Scientist: The target is the HTH-type transcriptional regulator ytfH: MAMQTAEKTPRDDPPGPWDRPADEPCPIRDVLDRIGDQWSMLVLSALWEGTKRFNELGRQIGDISKQMLSRTLRRLEQDGFVRRTVYAEVPPRVEYELTDLGRSFMVPMRALVVWADDNHAAIRAARDSYEG

The starting minibinder is: QSEREREFKRQLETLIEFIENIKEEKEENGEDVDKMTQKERDDIADFIEYILYDQDDPGVAELLSMLDDPNVSLNEVYDKALEIYRAQ

The two are predicted to dock like this:
């Protein structure tokens, strides 16, 4: 917990999860439970590049099934991270893009992605050398 | 029959008609009606996302899975859509 002093205490630090009253919702737990899966992260990362159609997302991610992609997009839309836009054409066109909320989430998420890229080899080496 | 069930049935009719149009175009072009091109798979998947987006039905999920399988024919997708429709 950050405490304010004239000399030594950091100012304006948010409370840690352990500092919240027991009866308050835990935002980080809720966020992780809802969008902390690999497919949500991949879809949001792909949409950071710009607006995409359903099948463009599927091709870019590569190993996601159409069913899982559809469910992931629906959840992200429900939680306000993604906007779905329908254009009446023949055949119809459906596009997805990040909302302002979705873009704001990508700042901390991209930091995590970069960290993972930088440290994955070290993690694998530790895992491979573990004696259990 | 609830209004939700009637809407699902209408949505399935629209999907079936869309697939019938694809089959008709393939016949007119001399293409193998039984095979799906990647464009046709993508077009059908887009259409399902367009017309059946709000349906949480196991048959719809299966249709989407069938479009990922290169061994599934256009007629099998068509027959599955009819099966779901007739079960309504």
């Amino acid at each position: 917990m950050a405490m304010q002093t004239a000399e030594k205490t950091p100012r304006d630090d948010p409370p840690g999860p352990w500092d919240r009253p027991a009866d308050e919702p835990c935002p980080i737990r809720d966020v992780l439970d809802r969008i902390g899966d690999q497919w949500s992260m991949l879809v949001l990362s792909a949409l950071w590049e710009g607006t995409k159609r359903f099948n463009e997302l599927g091709r870019q991610i590569g190993d996601i099934s159409k069913q899982m992609l559809s469910r992931t997009l629906r959840r992200l839309e429900q939680d306000g991270f993604v906007r779905r836009t329908v254009y009446a054409e023949v055949p119809p066109r459906v596009e997805y893009e990040l909302t302002d909320l979705g873009r704001s989430f990508m700042v901390p998420m991209r930091a995590l992605v970069v960290w993972a890229d930088d440290n994955h080899a070290a993690i694998r080496a530790a895992r491979d050398s573990y004696e259990g | 029959q609830s209004e939700r069930e009637r809407e699902f049935k209408r949505q399935l009719e629209t999907l079936i008609e869309f697939i019938e149009n694809i089959k008709e175009e393939k016949e007119e072009n001399g293409e193998d009606v039984d095979k799906m091109t990647q464009k046709e798979r993508d077009d059908i998947a887009d259409f399902i996302e367009y017309i059946l987006y709000d349906q949480d039905d196991p048959g719809v999920a299966e249709l989407l899975s069938m479009l990922d399988d290169p061994n599934v024919s256009l007629n099998e997708v068509y027959d599955k859509a009819l099966e779901i429709y007739r079960a309504q």

All structures and effects on binding here come from computation, not measurement.

The first variant is Ala45→Thr, in the binder's second helix, where alanine rests against target Lys66. What happens?

Colleague: The calculation strongly favors it, and it becomes the working design. Threonine keeps that contact and also reaches target Phe54 and Asn55. Its small, branched side chain probably fills space that alanine leaves empty.

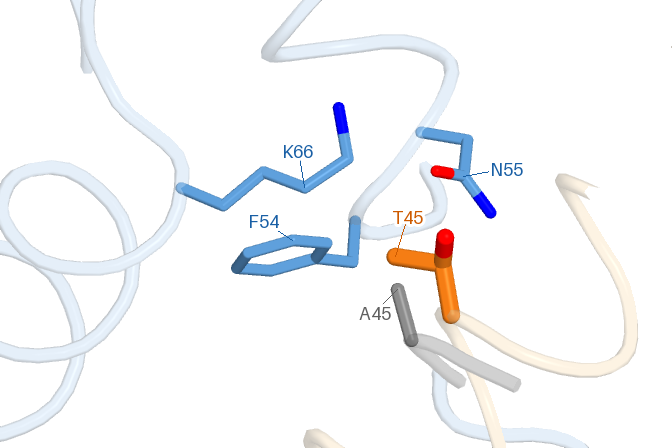
Ala45→Thr beside target Phe54, Asn55 and Lys66, with the old side chain gray, the new one orange and target residues blue. Each close-up shows one of several predicted models, with close polar atoms joined by dashes; the description keeps to bonds found in a majority of the models.

Scientist: Binder Tyr53 lies against target Arg74, Glu77 and Arg84, hydrogen-bonding to the glutamate. How about Tyr53→Ile?

Colleague: That is computed to be unfavorable. Isoleucine touches target Arg84 and Tyr96 but loses Arg74 and Glu77, likely because it lacks tyrosine's reach and hydroxyl.

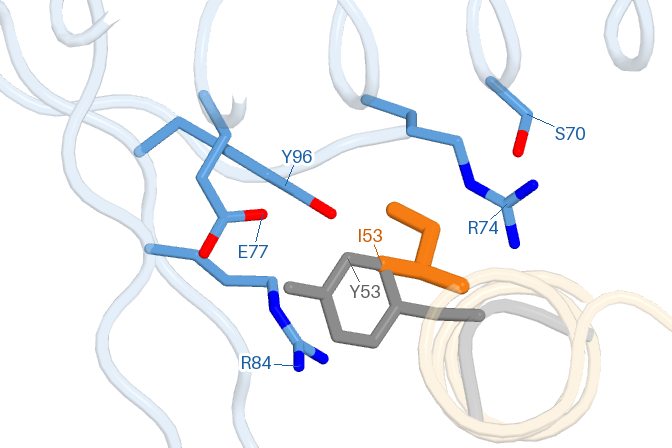
Tyr53→Ile with target Arg74, Glu77, Arg84 and Tyr96.

Scientist: And Glu49→Met with Leu64→Gln? The glutamate touches target Phe54 and hydrogen-bonds to Tyr96, while the leucine, in the third helix, meets target Lys66.

Colleague: The pair is strongly disfavored. Methionine contacts target Phe54, Ser70 and Arg84 but loses the Tyr96 bond, while glutamine adds target Gln67 and a hydrogen bond to Ser70. Removing a negative charge near an arginine may hurt, though either mutation could be responsible.

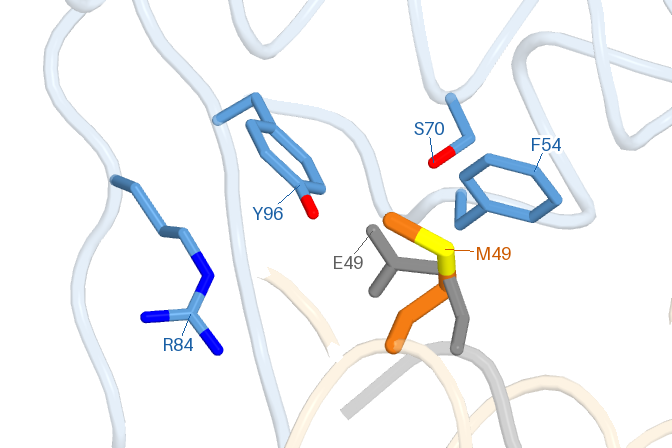
Glu49→Met with target Phe54, Ser70, Arg84 and Tyr96.

Scientist: What does Thr45→Gln do, where threonine nestles among target Phe54, Asn55 and Lys66?

Colleague: It is computed to be highly unfavorable. No reliable bound arrangement emerges, so its contacts are unknown. Glutamine may be too long for the space.

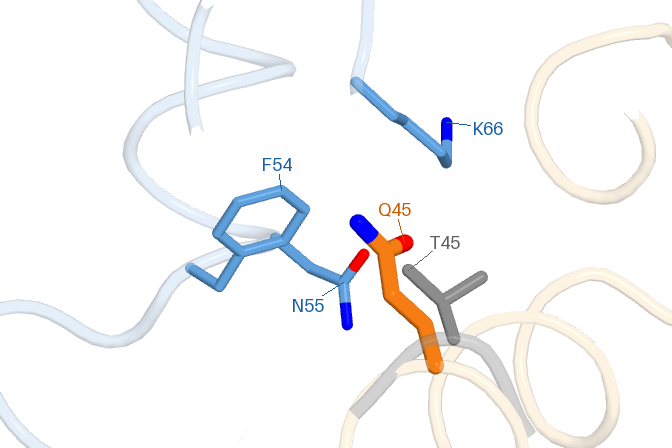
Thr45→Gln laid onto the working design's pose, with target Phe54, Asn55 and Lys66.

Scientist: Next is Gln38→Glu with Asp42→Tyr. The glutamine only grazes target Arg59, whereas the aspartate forms a salt bridge with it and contacts target Asn55.

Colleague: The calculation disfavors this variant. The glutamate finds no lasting partner, and tyrosine keeps the asparagine contact but gives up the salt bridge. That lost charge pair is a plausible cause, although the two effects cannot be separated.

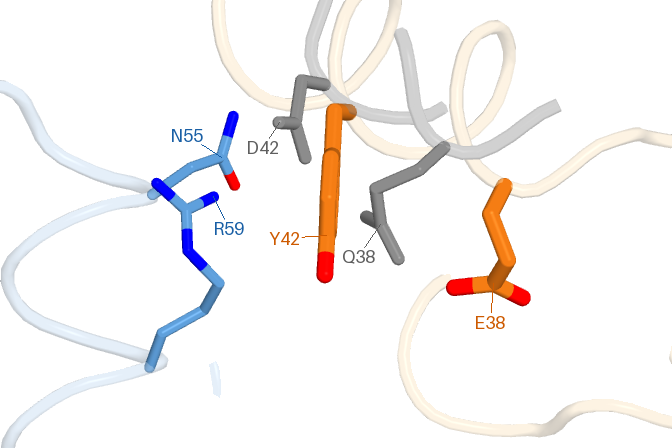
Gln38→Glu and Asp42→Tyr with target Asn55 and Arg59.

Scientist: What about Glu49→Gln plus Tyr53→Arg? The old side chains hydrogen-bond to target Tyr96 and Glu77, respectively.

Colleague: Together they are disfavored. Both bonds disappear, and arginine makes only a backbone hydrogen bond with target Arg74. The shift toward positive charge may suit the nearby target Arg74 and Arg84 poorly.

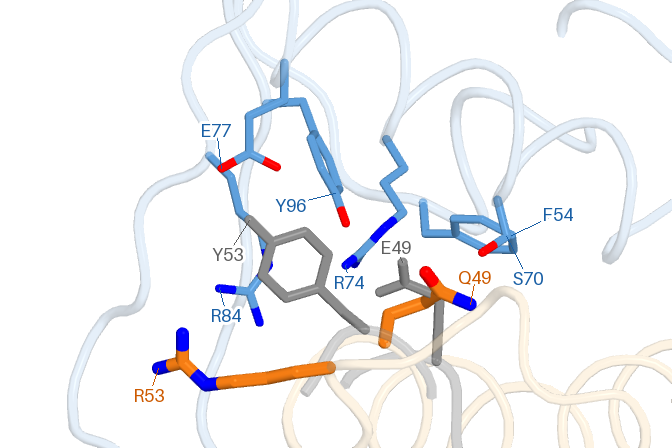
Glu49→Gln and Tyr53→Arg with target Phe54, Arg74, Glu77, Arg84 and Tyr96.

Scientist: Tyr53→Phe removes just the hydroxyl from the residue bonded to target Glu77. How does it fare?

Colleague: It comes out unfavorable in the calculation. The ring still lies against target Arg74 and Arg84, but the Glu77 bond is gone, suggesting that the hydroxyl itself matters.

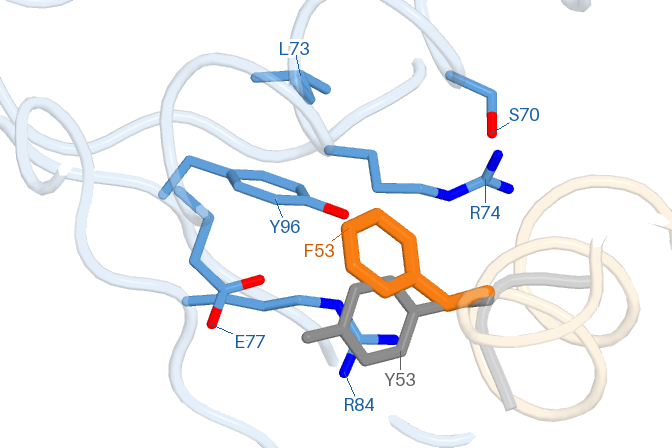
Tyr53→Phe with target Arg74, Glu77 and Arg84.

Scientist: Binder Asp43 and Phe47 both touch Pro91 in a target loop, and the phenylalanine also meets target Pro92. What of Asp43→Ile with Phe47→Met?

Colleague: That combination is strongly disfavored. Isoleucine still touches target Pro91, and methionine keeps only Pro92. So small a change in contacts doesn't explain so large an effect.

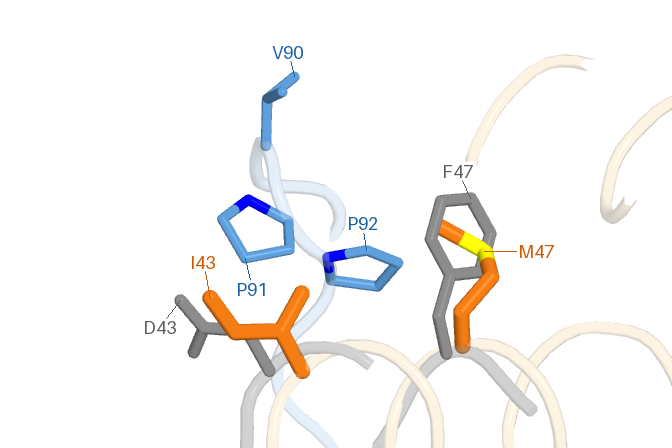
Asp43→Ile and Phe47→Met with target Val90, Pro91 and Pro92.

Scientist: And Phe47→Gly with Tyr50→Gln? The phenylalanine covers those two prolines, and the tyrosine sits against target Val86, Pro92 and Val94.

Colleague: This is favored by the calculation, and both mutations join Thr45 in the working design. Glycine only brushes the prolines, while glutamine keeps target Pro92 and hydrogen-bonds to Arg84. Less bulk beside the loop and a new polar bond may outweigh the lost aromatic packing, but neither mutation can be credited alone.

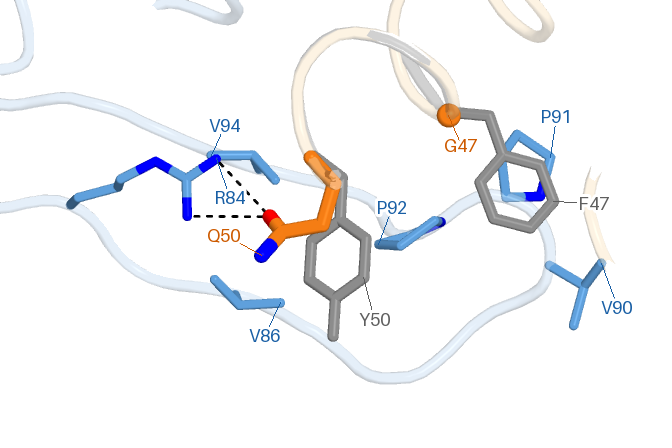
Phe47→Gly and Tyr50→Gln with target Arg84, Val86, Pro91, Pro92 and Val94.

Scientist: Gln1→Met changes the binder's first residue, which has no persistent contact with the target. What is the result?

Colleague: It is computed to be about neutral and is not kept. Methionine finds no stable partner either, though a few contacts shift elsewhere.

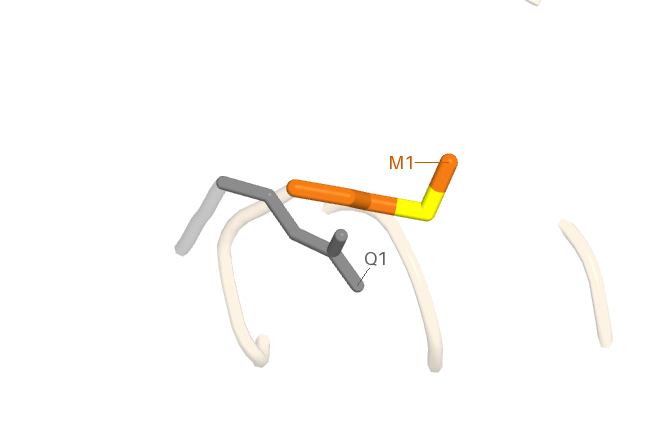
Gln1→Met, with no target residue near enough to draw.

Scientist: How does Tyr53→Ile behave in this working design, where tyrosine contacts target Arg74, Glu77 and Arg84?

Colleague: The calculation disfavors it here too. Isoleucine retains only target Arg84, again pointing to the value of tyrosine's length and hydrogen bond.

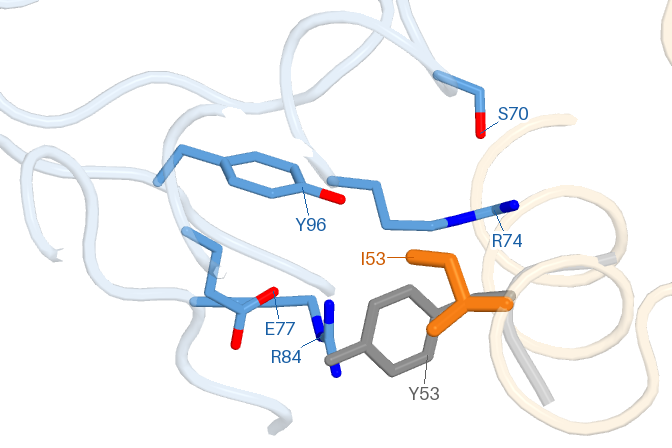
Tyr53→Ile in the updated working design, with target Arg74, Glu77 and Arg84.

Scientist: Binder Glu49 now touches target Phe54, hydrogen-bonds to Ser70 and forms a salt bridge with Arg84. What does Glu49→Ala give?

Colleague: A strongly unfavorable prediction. Alanine keeps the phenylalanine contact but loses both polar interactions. The carboxylate probably matters, which also fits the variants carrying methionine or glutamine here.

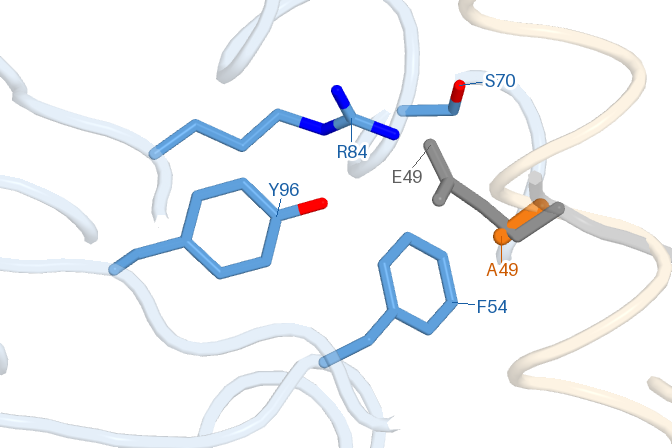
Glu49→Ala with target Phe54, Ser70 and Arg84.

Scientist: Take Asp46→Glu. The aspartate pairs with target Arg53 and hydrogen-bonds to target Asn55.

Colleague: That mutation is disfavored. The salt bridge survives, but the hydrogen bond does not. One extra methylene seems to move the carboxylate from where it can serve both partners.

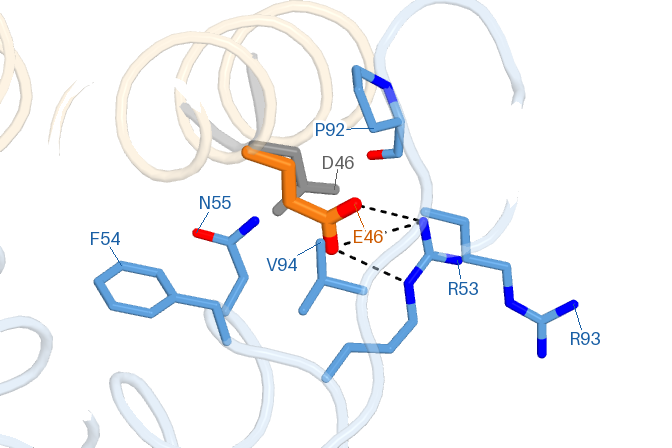
Asp46→Glu with target Arg53, Phe54 and Asn55.

Scientist: In the binder's third helix, Leu67 leans on target Lys66 and shares a backbone hydrogen bond with it. What about Leu67→Phe?

Colleague: The calculation shows essentially no preference, so leucine stays. Phenylalanine makes the same contacts, suggesting there is room for a ring but little to gain from it.

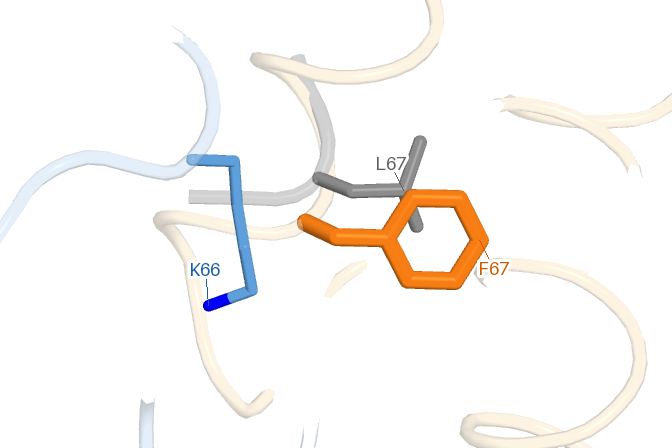
Leu67→Phe with target Lys66.

Scientist: And Tyr53→Met, replacing the ring that lies against target Glu77 and Arg84?

Colleague: It is computed to be unfavorable. Methionine touches target Leu73, Arg74 and Arg84 but makes no bond to Glu77, and binder Glu49 and Gln50 lose their polar links to target Arg84. Added packing apparently cannot replace that network.

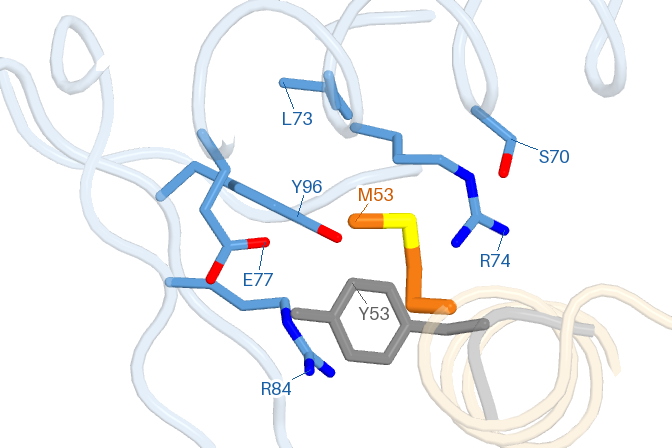
Tyr53→Met with target Leu73, Arg74, Glu77 and Arg84.

Scientist: What happens with Asp43→Leu, where aspartate touches target Pro91?

Colleague: The calculation strongly disfavors it. Leucine still touches the proline, so the local contacts offer no explanation, although binder Tyr53 and Leu67 lose some interactions. Since the variant with isoleucine here also fares badly, a negative charge may be useful at this position.

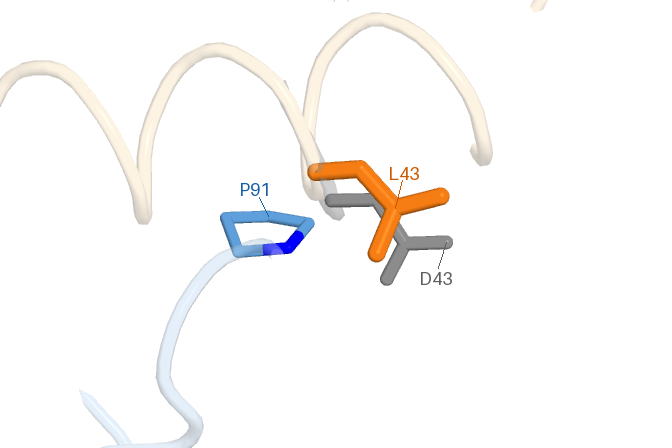
Asp43→Leu with target Pro91.

Scientist: How about Thr45→Asn, at the position contacting target Phe54, Asn55 and Lys66?

Colleague: It is computed to be very unfavorable. Asparagine keeps only target Asn55, and binder Asp42 loses its hold on target Asn55 and Arg59. Taken with alanine and glutamine, this suggests that threonine's shape counts for more than polarity alone.

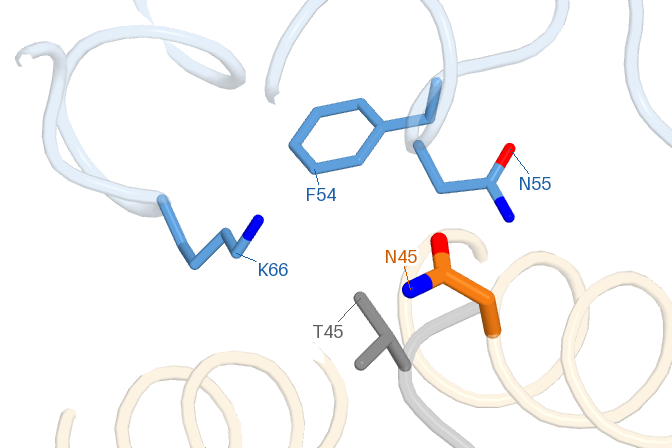
Thr45→Asn with target Phe54, Asn55 and Lys66.

Scientist: Which design is best overall?

Colleague: The one carrying Ala45→Thr, Phe47→Gly and Tyr50→Gln. The calculation strongly favors it over the start, and its interface is predicted with confidence. Its sequence is: QSEREREFKRQLETLIEFIENIKEEKEENGEDVDKMTQKERDDITDGIEQILYDQDDPGVAELLSMLDDPNVSLNEVYDKALEIYRAQ

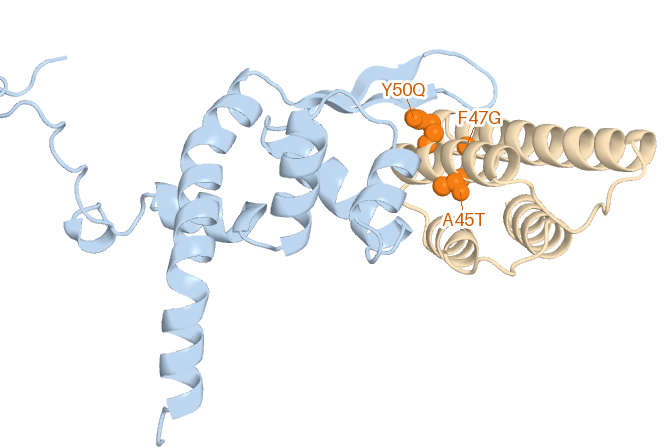
The final complex, with the target pale blue, the binder pale orange and side chains that differ from the start as orange spheres.

Scientist: So what does this target want from a binder?

Colleague: The predictions favor a largely polar second helix with closely fitted side chains. Binder position 45 suits a compact threonine against target Phe54, Asn55 and Lys66. Position 53 suits tyrosine, whose hydroxyl reaches target Glu77. Acidic residues match the target's arginines: binder Asp42, Asp46 and Glu49 pair with target Arg59, Arg53 and Arg84, respectively. Beside the target's proline-containing loop, binder Gly47 and Gln50 together are preferred to the original aromatics. The third helix adds contacts around target Lys66 and Gln67, and accepts leucine or phenylalanine at binder position 67.

In the binder, the predictions argue against amide side chains at 45, aliphatic ones at 43, lengthening Asp46, removing the charge of Glu49 and giving up the hydroxyl of Tyr53.